Scientist: The target is the DNA repair protein RadA from Gammaproteobacteria: MKVTETSADLALVMALLSSFRDRPLPKDVVVFGEVGLAGEIRPVPSGQERLMEAFKHGFKKAIVPAANMPKGGIEGMQIHGVKKLSEAISAFDEL

The starting nanobody, numbered sequentially along its chain, is: DVQLVESGGGLVQAGGSLRLSCAASGFTSLYTIEYWGRQAPGKGREWVSGILELADYIAYASSVKGRFTISRDNAKNTLYLQMNNLKPEDTALYYCARLEATREGGGITINYHWGQGTQVTVSS

The predicted pose of the binder on its target:
């Protein structure tokens, strides 16, 4: 099996939660982030650019590493910056 | 190949207890939710309790909260459901299941696996 891209780790977990709770992720949510073995959420390369690009393509909601949040956020975008997987789960519940 | 085998079901009087076990083998992903579901005759499937170990996250359906406890023995790769204060409405085929998330192609694939189940019958 080839190496799995770790920047998609958080998206994998959110997809699991979505399926488990039978609650679809909103079509306008973007999720990215690396998940460490202790559940910590690590930033990804070019995370701010990823958010800006997602917004341009109509994504209005995000769950991303806190370290990848642009200062002041993005007007018109609901961004959940998270440091731990437990925070990401809470953010999923608010979507 | 993934296998899930349940055991521990049986006939018990209301107010009694049972402990279900689910032995698992063949899993390769860390991105999993393990859970117990049940299906009563003539009704749809109902999730009961689940665990996402990577996040130290455990959840229960409201109908069983406070009475059932999910747990895991990592050394034996076995999932447990301790059922206390059983009621006739808990009568069902109980099955364990595992959701696995993988990245394939340009997207995320959710694969689920479930066992054959173990019958729990609670008499009044």
């Amino acid at each position: 099996m080839k190496v799995t891209e770790t920047s998609a780790d958080l998206a994998l977990v959110m997809a699991l939660l979505s399926s488990f709770r039978d609650r679809p992720l909103p079509k306008d949510v973007v999720v990215f982030g690396e998940v460490g073995l202790a559940g910590e959420i690590r930033p990804v390369p070019s995370g701010q650019e990823r958010l800006m690009e997602a917004f341009k393509h109509g994504f209005k909601k995000a769950i991303v590493p806190a370290a990848n949040m642009p200062k002041g956020g993005i007007e018109g975008m609901q961004i959940h910056g998270v440091k731990k997987l437990s925070e990401a789960i809470s953010a999923f519940d608010e979507l | 190949d993934v296998q899930l085998v349940e055991s521990g079901g049986g006939l018990v009087q209301a107010g009694g207890s049972l402990r279900l076990s689910c032995a698992a083998s063949g899993f390769t992903s860390l991105y999993t939710i393990e859970y117990w579901g049940r299906q009563a005759p003539g009704k749809g499937r109902e999730w009961v309790s689940g665990i996402l170990e990577l996040a130290d996250y455990i959840a229960y359906a409201s109908s069983v909260k406070g009475r059932f406890t999910i747990s895991r023995d990592n050394a034996k790769n076995t999932l447990y459901l301790q059922m206390n204060n059983l009621k006739p409405e808990d009568t069902a085929l109980y099955y364990c299941a595992r959701l696995e998330a993988t990245r394939e192609g340009g997207g995320i694939t959710i694969n689920y696996h479930w066992g054959q189940g173990t019958q729990v019958t609670v008499s009044s």

Colleague: All structures and outcomes here come from computation rather than experiment.

Scientist: Is the mutant with L99→I and I110→L in CDR3 predicted to be the better binder?

Colleague: Yes, predicted better, and it becomes the current lead. I99 keeps leucine's contacts with target S19 and F20 and adds L16 on the same helix. L110 only grazes target A15, L16 and S19, where isoleucine packed, while binder Y112 gains a hydrogen bond to S19. Neither swap can be credited alone.

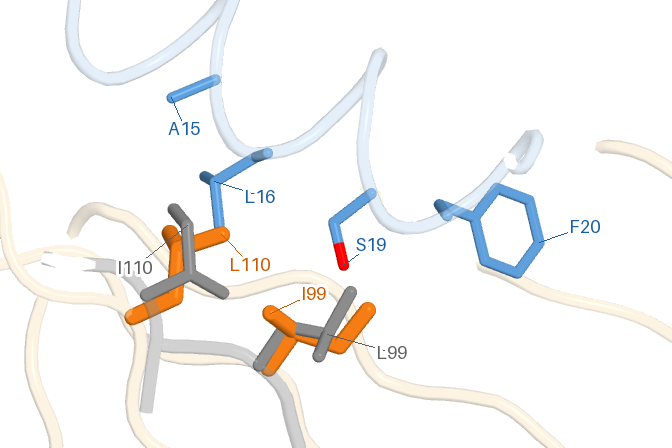
L99→I and I110→L beside target A15, L16, S19 and F20, with old side chains gray, new ones orange and target residues blue. Only one of the repeated predictions is pictured each time, with dashes for its possible hydrogen bonds; some don't hold up in repeat predictions, and the text doesn't count them.

Scientist: If you tried I99→Q and A101→W, what would you anticipate for binding?

Colleague: A large predicted decline. No reliable pose emerges. In the lead, these CDR3 residues cover target L12, L16, S19 and F20, a mostly nonpolar surface that may suit neither glutamine's polarity nor tryptophan's bulk.

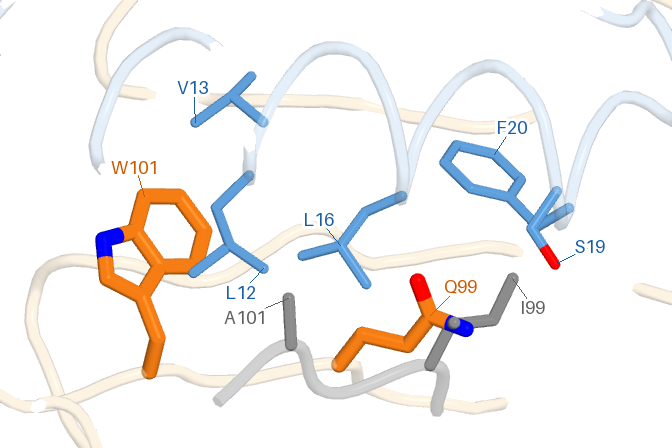
I99→Q and A101→W near target L12, L16, S19 and F20.

Scientist: Is Y35→R with Y57→N an upgrade or a downgrade?

Colleague: A large predicted downgrade. The mutant cannot be placed with confidence. Y35 in CDR1 normally rests against target F20, while Y57 in CDR2 contacts target L17, R21 and I89 and hydrogen-bonds to R21. Losing both rings plausibly removes too much packing.

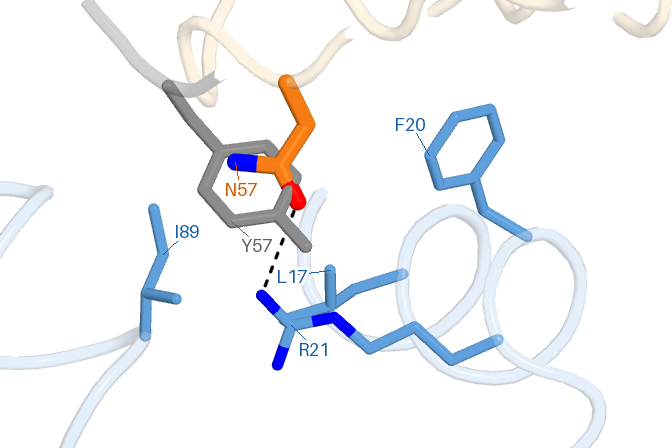
Y57→N near target L17, F20, R21 and I89.

Scientist: Is Y35→M with R103→K predicted to bind better?

Colleague: No, predicted worse. M35 still meets target F20, which binder Y57 now reaches too. In CDR3, K103 lies against target A8 and L12 but loses arginine's salt bridge to D9 and hydrogen bond to the E5 backbone. That suggests positive charge alone is insufficient, though methionine may also contribute.

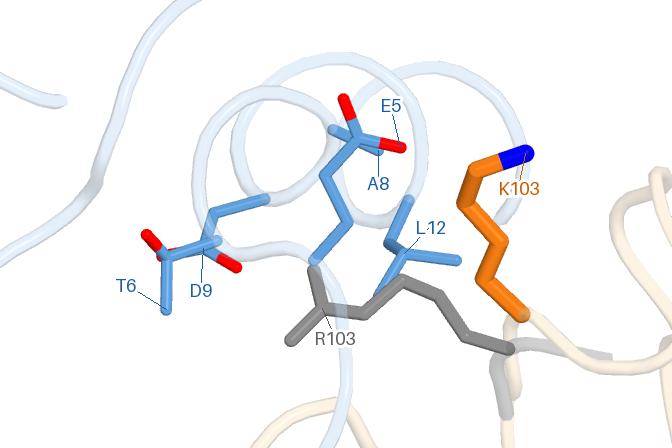
R103→K near target E5, A8, D9 and L12.

Scientist: What would you expect from L30→W with A101→F?

Colleague: A steep decline in predicted binding. The pose becomes uncertain. L30 in CDR1 merely brushes target L37, whereas A101 sits against target L12 and L16, where a ring may not fit.

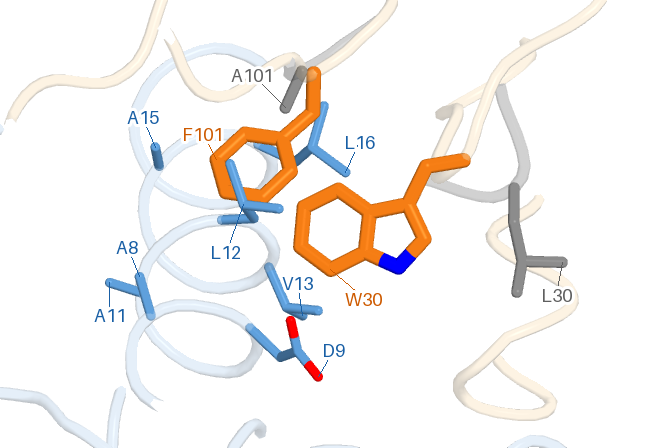
L30→W and A101→F laid onto the lead's pose, near target D9, L12, V13 and L16.

Scientist: Upgrade or downgrade for G50→Y with I99→L?

Colleague: A large predicted downgrade. Glycine in CDR2 hardly reaches target F20; tyrosine contacts F20 and R21 and hydrogen-bonds to R21. But the nanobody shifts, separating binder Y31 from target D9, I108 from target A11, and L99 and Y112 from target S19. The starting design accommodates L99, so tyrosine's bulk is the likelier cause.

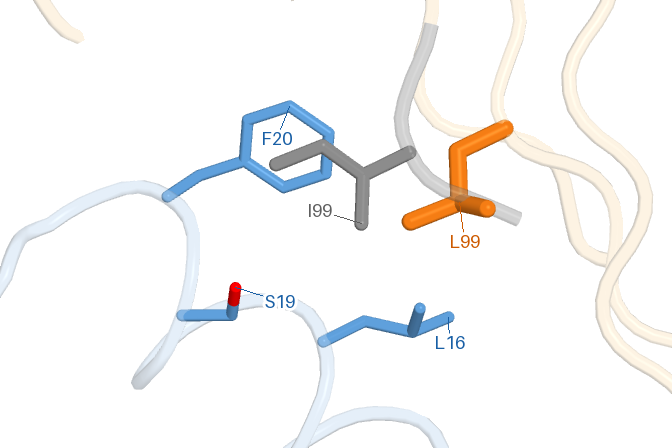
I99→L near target L16, S19 and F20.

Scientist: Is the L54→I mutant predicted to be the better binder?

Colleague: Yes, predicted better, making it the current lead. Both side chains at this CDR2 position touch target L85, and binder Y57 gains contact with target F20. Branching closer to the backbone may seat the loop more favorably.

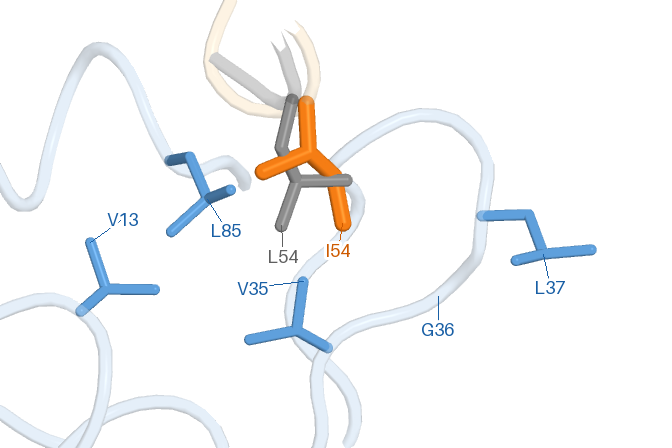
L54→I near target V13, V35, L37 and L85.

Scientist: What outcome would you anticipate for T32→S with Y112→H?

Colleague: A sharp drop in predicted binding. S32 in CDR1 skims target L16 as threonine does, but H112 in CDR3 loses the hydrogen bond to target S19, perhaps because histidine is shorter. Binder I54 also loses its packing against target L85, and Y57 against target L17 and R21, although binder A59 picks up target F20.

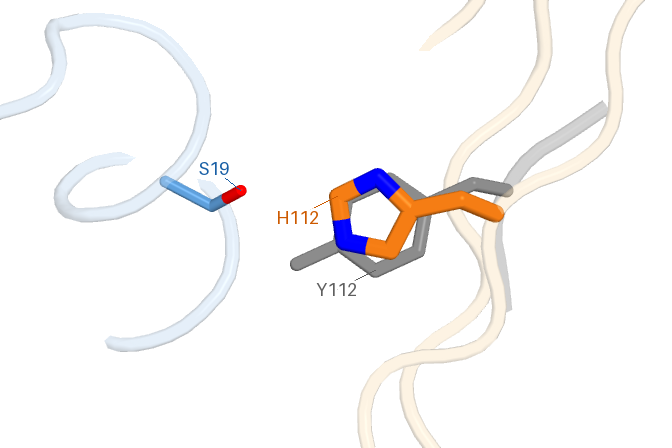
Y112→H beside target S19.

Scientist: Is T102→D an upgrade or a downgrade?

Colleague: Neither; a predicted sideways move, so the lead stands. Either residue at this CDR3 position scarcely touches target L12, which may be why the charge is tolerated. Binder I108 gains contact with target V3 without evident benefit.

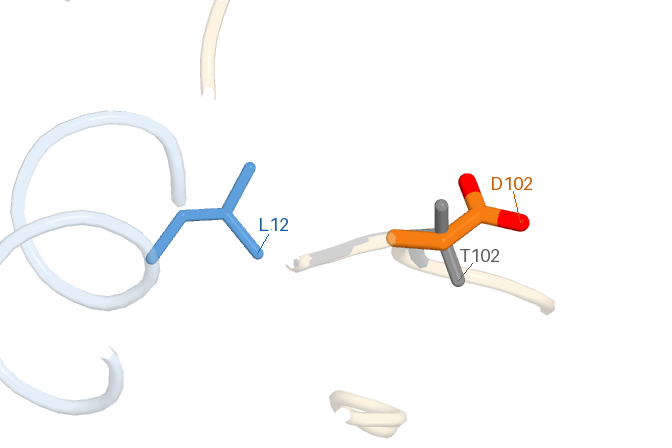
T102→D beside target L12.

Scientist: Is Y57→G with A59→M predicted to bind better?

Colleague: No, predicted comparable, and neither swap is kept. Glycine gives up tyrosine's contacts with target L17, F20, R21 and I89. Nearby in CDR2, M59 covers L17 and F20, where alanine only grazes F20, so it may compensate. Binder L52 replaces I54 and A55 against target L85, while binder L30 and W47 reach target L37 and R21, respectively.

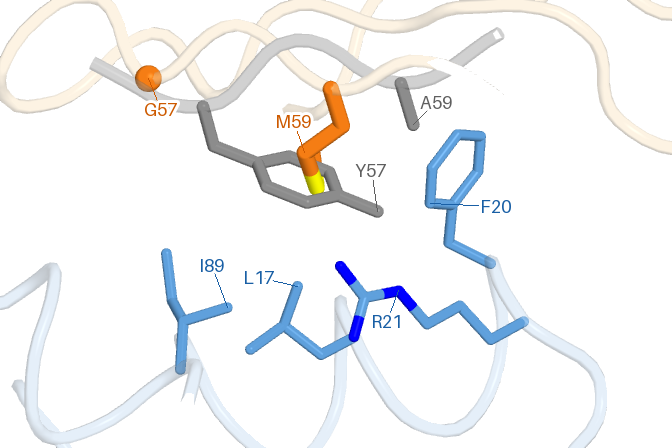
Y57→G and A59→M near target L17, F20, R21 and I89.

Scientist: If you tried A55→E, what would you expect?

Colleague: A large decline in predicted binding. No dependable pose remains. This CDR2 alanine nestles against target L85, and a longer, charged side chain is probably costly to bury there.

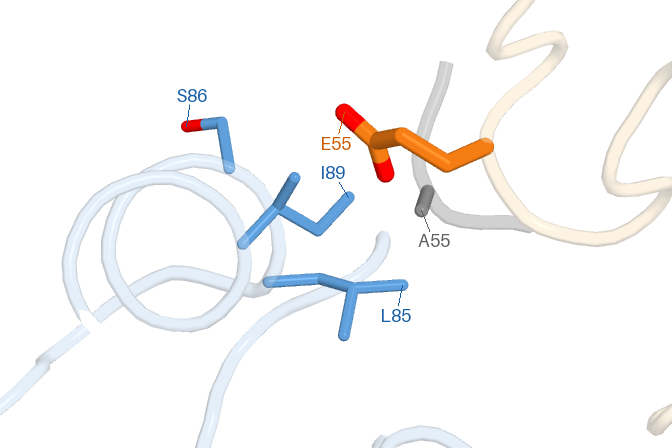
A55→E near target L85, S86 and I89.

Scientist: Would I99→D with Y112→D be an upgrade or a downgrade?

Colleague: A severe predicted downgrade. Isoleucine's packing against target L16, S19 and F20 dwindles to faint contact with the first two, and D112 loses the hydrogen bond to S19. Binder L110 gains target L16, but short, charged aspartates seem poorly suited to this greasy helix face.

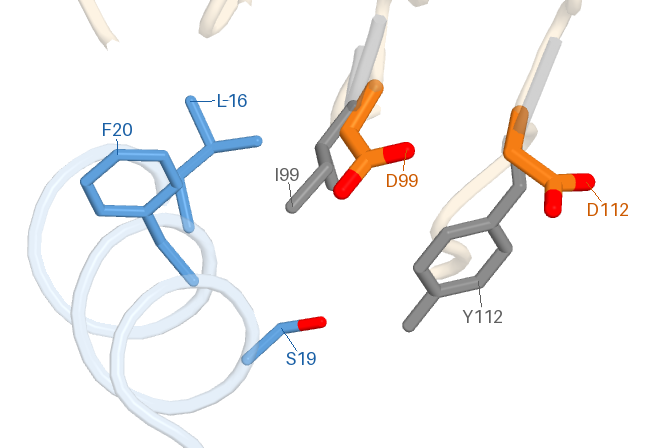
I99→D and Y112→D near target L16, S19 and F20.

Scientist: Is the mutant with T28→P and T102→S predicted to be the better binder?

Colleague: Yes, predicted better, and it becomes the current lead. Position 28 in CDR1 has no lasting target contact before or after, S102 only brushes target L12 as threonine does, and binder Y57 loses its packing against target R21. The contacts don't explain the gain.

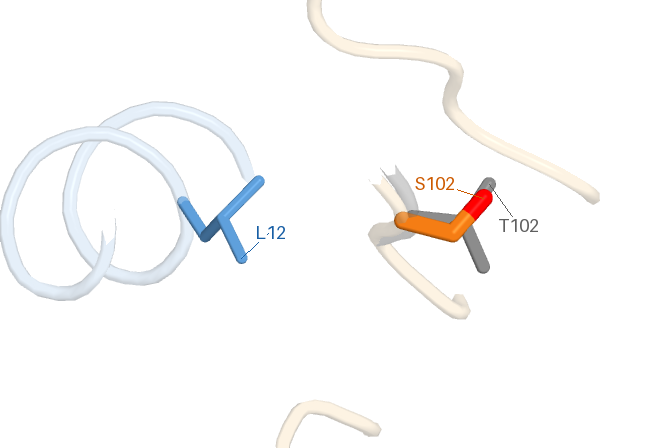
T102→S beside target L12.

Scientist: What would you anticipate from Y31→F with I108→L?

Colleague: Essentially no change in predicted binding, so the lead stays. F31 in CDR1 retains target D9, L12 and V13 and adds V35. L108 in CDR3 keeps target L12 and trades A11 for A15. The tyrosine hydroxyl appears dispensable in this pairing.

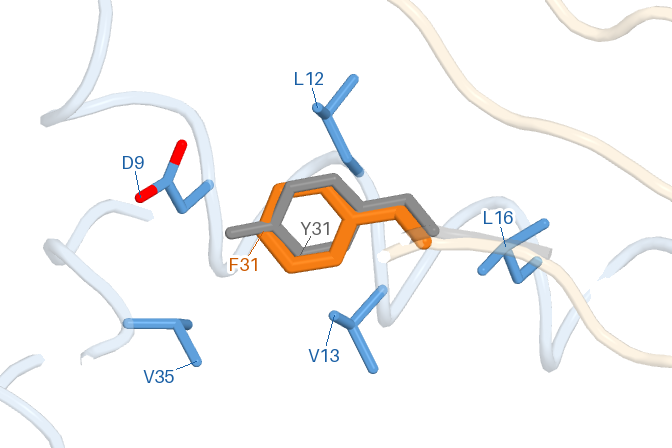
Y31→F near target D9, L12, V13 and V35.

Scientist: Is G50→E with A101→V an upgrade or a downgrade?

Colleague: A large predicted downgrade. The mutant has no trustworthy pose. Glutamate may put charge beside target F20, which glycine just grazes, and valine may crowd target L12 and L16, where alanine fits. Either could be responsible.

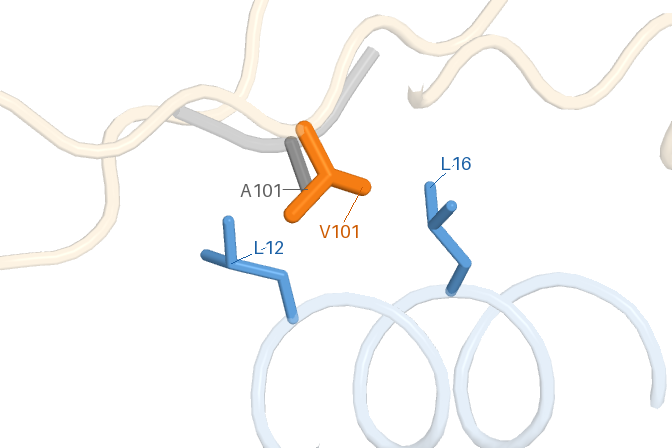
A101→V laid onto the lead's pose, near target L12 and L16.

Scientist: Is E100→F with L110→W predicted to bind better?

Colleague: No, predicted far worse. Its placement is unresolved. In the lead's CDR3, E100 hardly meets target L16, and L110 rests on target A15. Two large rings may keep the loop from lying against that helix.

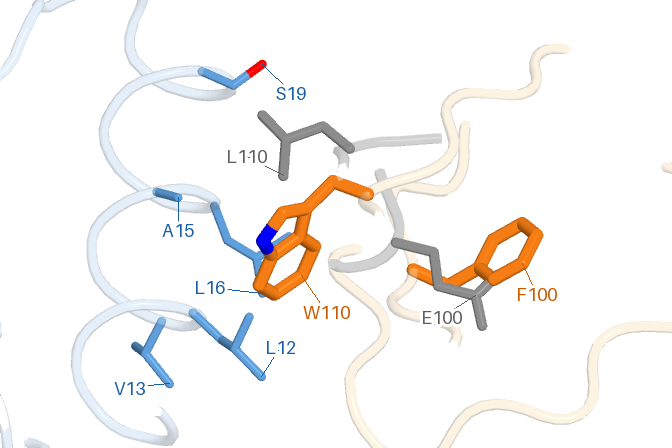
E100→F and L110→W laid onto the lead's pose, near target L12, A15, L16 and S19.

Scientist: Which design comes out best overall?

Colleague: The one carrying T28→P, L54→I, L99→I, T102→S and I110→L. It has a confidently modelled interface and is predicted to bind far better than the start: DVQLVESGGGLVQAGGSLRLSCAASGFPSLYTIEYWGRQAPGKGREWVSGILEIADYIAYASSVKGRFTISRDNAKNTLYLQMNNLKPEDTALYYCARIEASREGGGITLNYHWGQGTQVTVSS

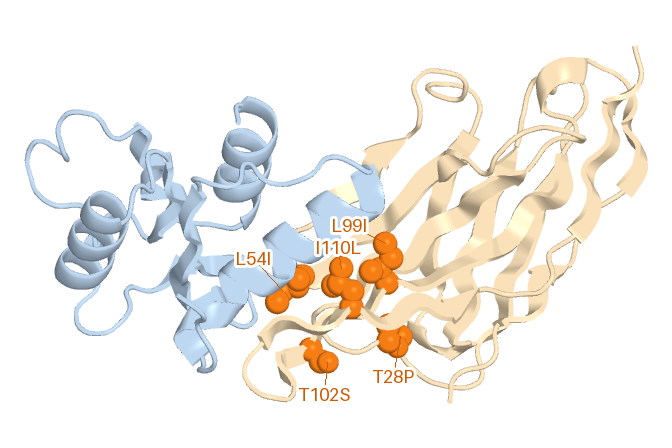
The final complex, with the target pale blue, the binder pale orange and side chains that differ from the start as orange spheres.

Scientist: So what does this target want from a binder?

Colleague: The predictions favor closely fitting nonpolar side chains along the target helix bearing L12, L16 and F20. Binder I33, I99, I108 and L110 supply aliphatic packing, an aromatic at 31 covers target L12 and V13, and binder Y35, W47 and Y57 surround F20. Binder I54 and a small A55 suit target L85. For polar contacts, the predictions favor binder R103 at the target's E5 backbone, Y112 at target S19 and Y57 at target R21, although losing Y57 is tolerated alongside M59.

They disfavor glutamate at binder position 55. On the less certain evidence of paired swaps, they also argue against enlarging G50, A101 or L110, making I99 polar, or shortening R103 or Y112.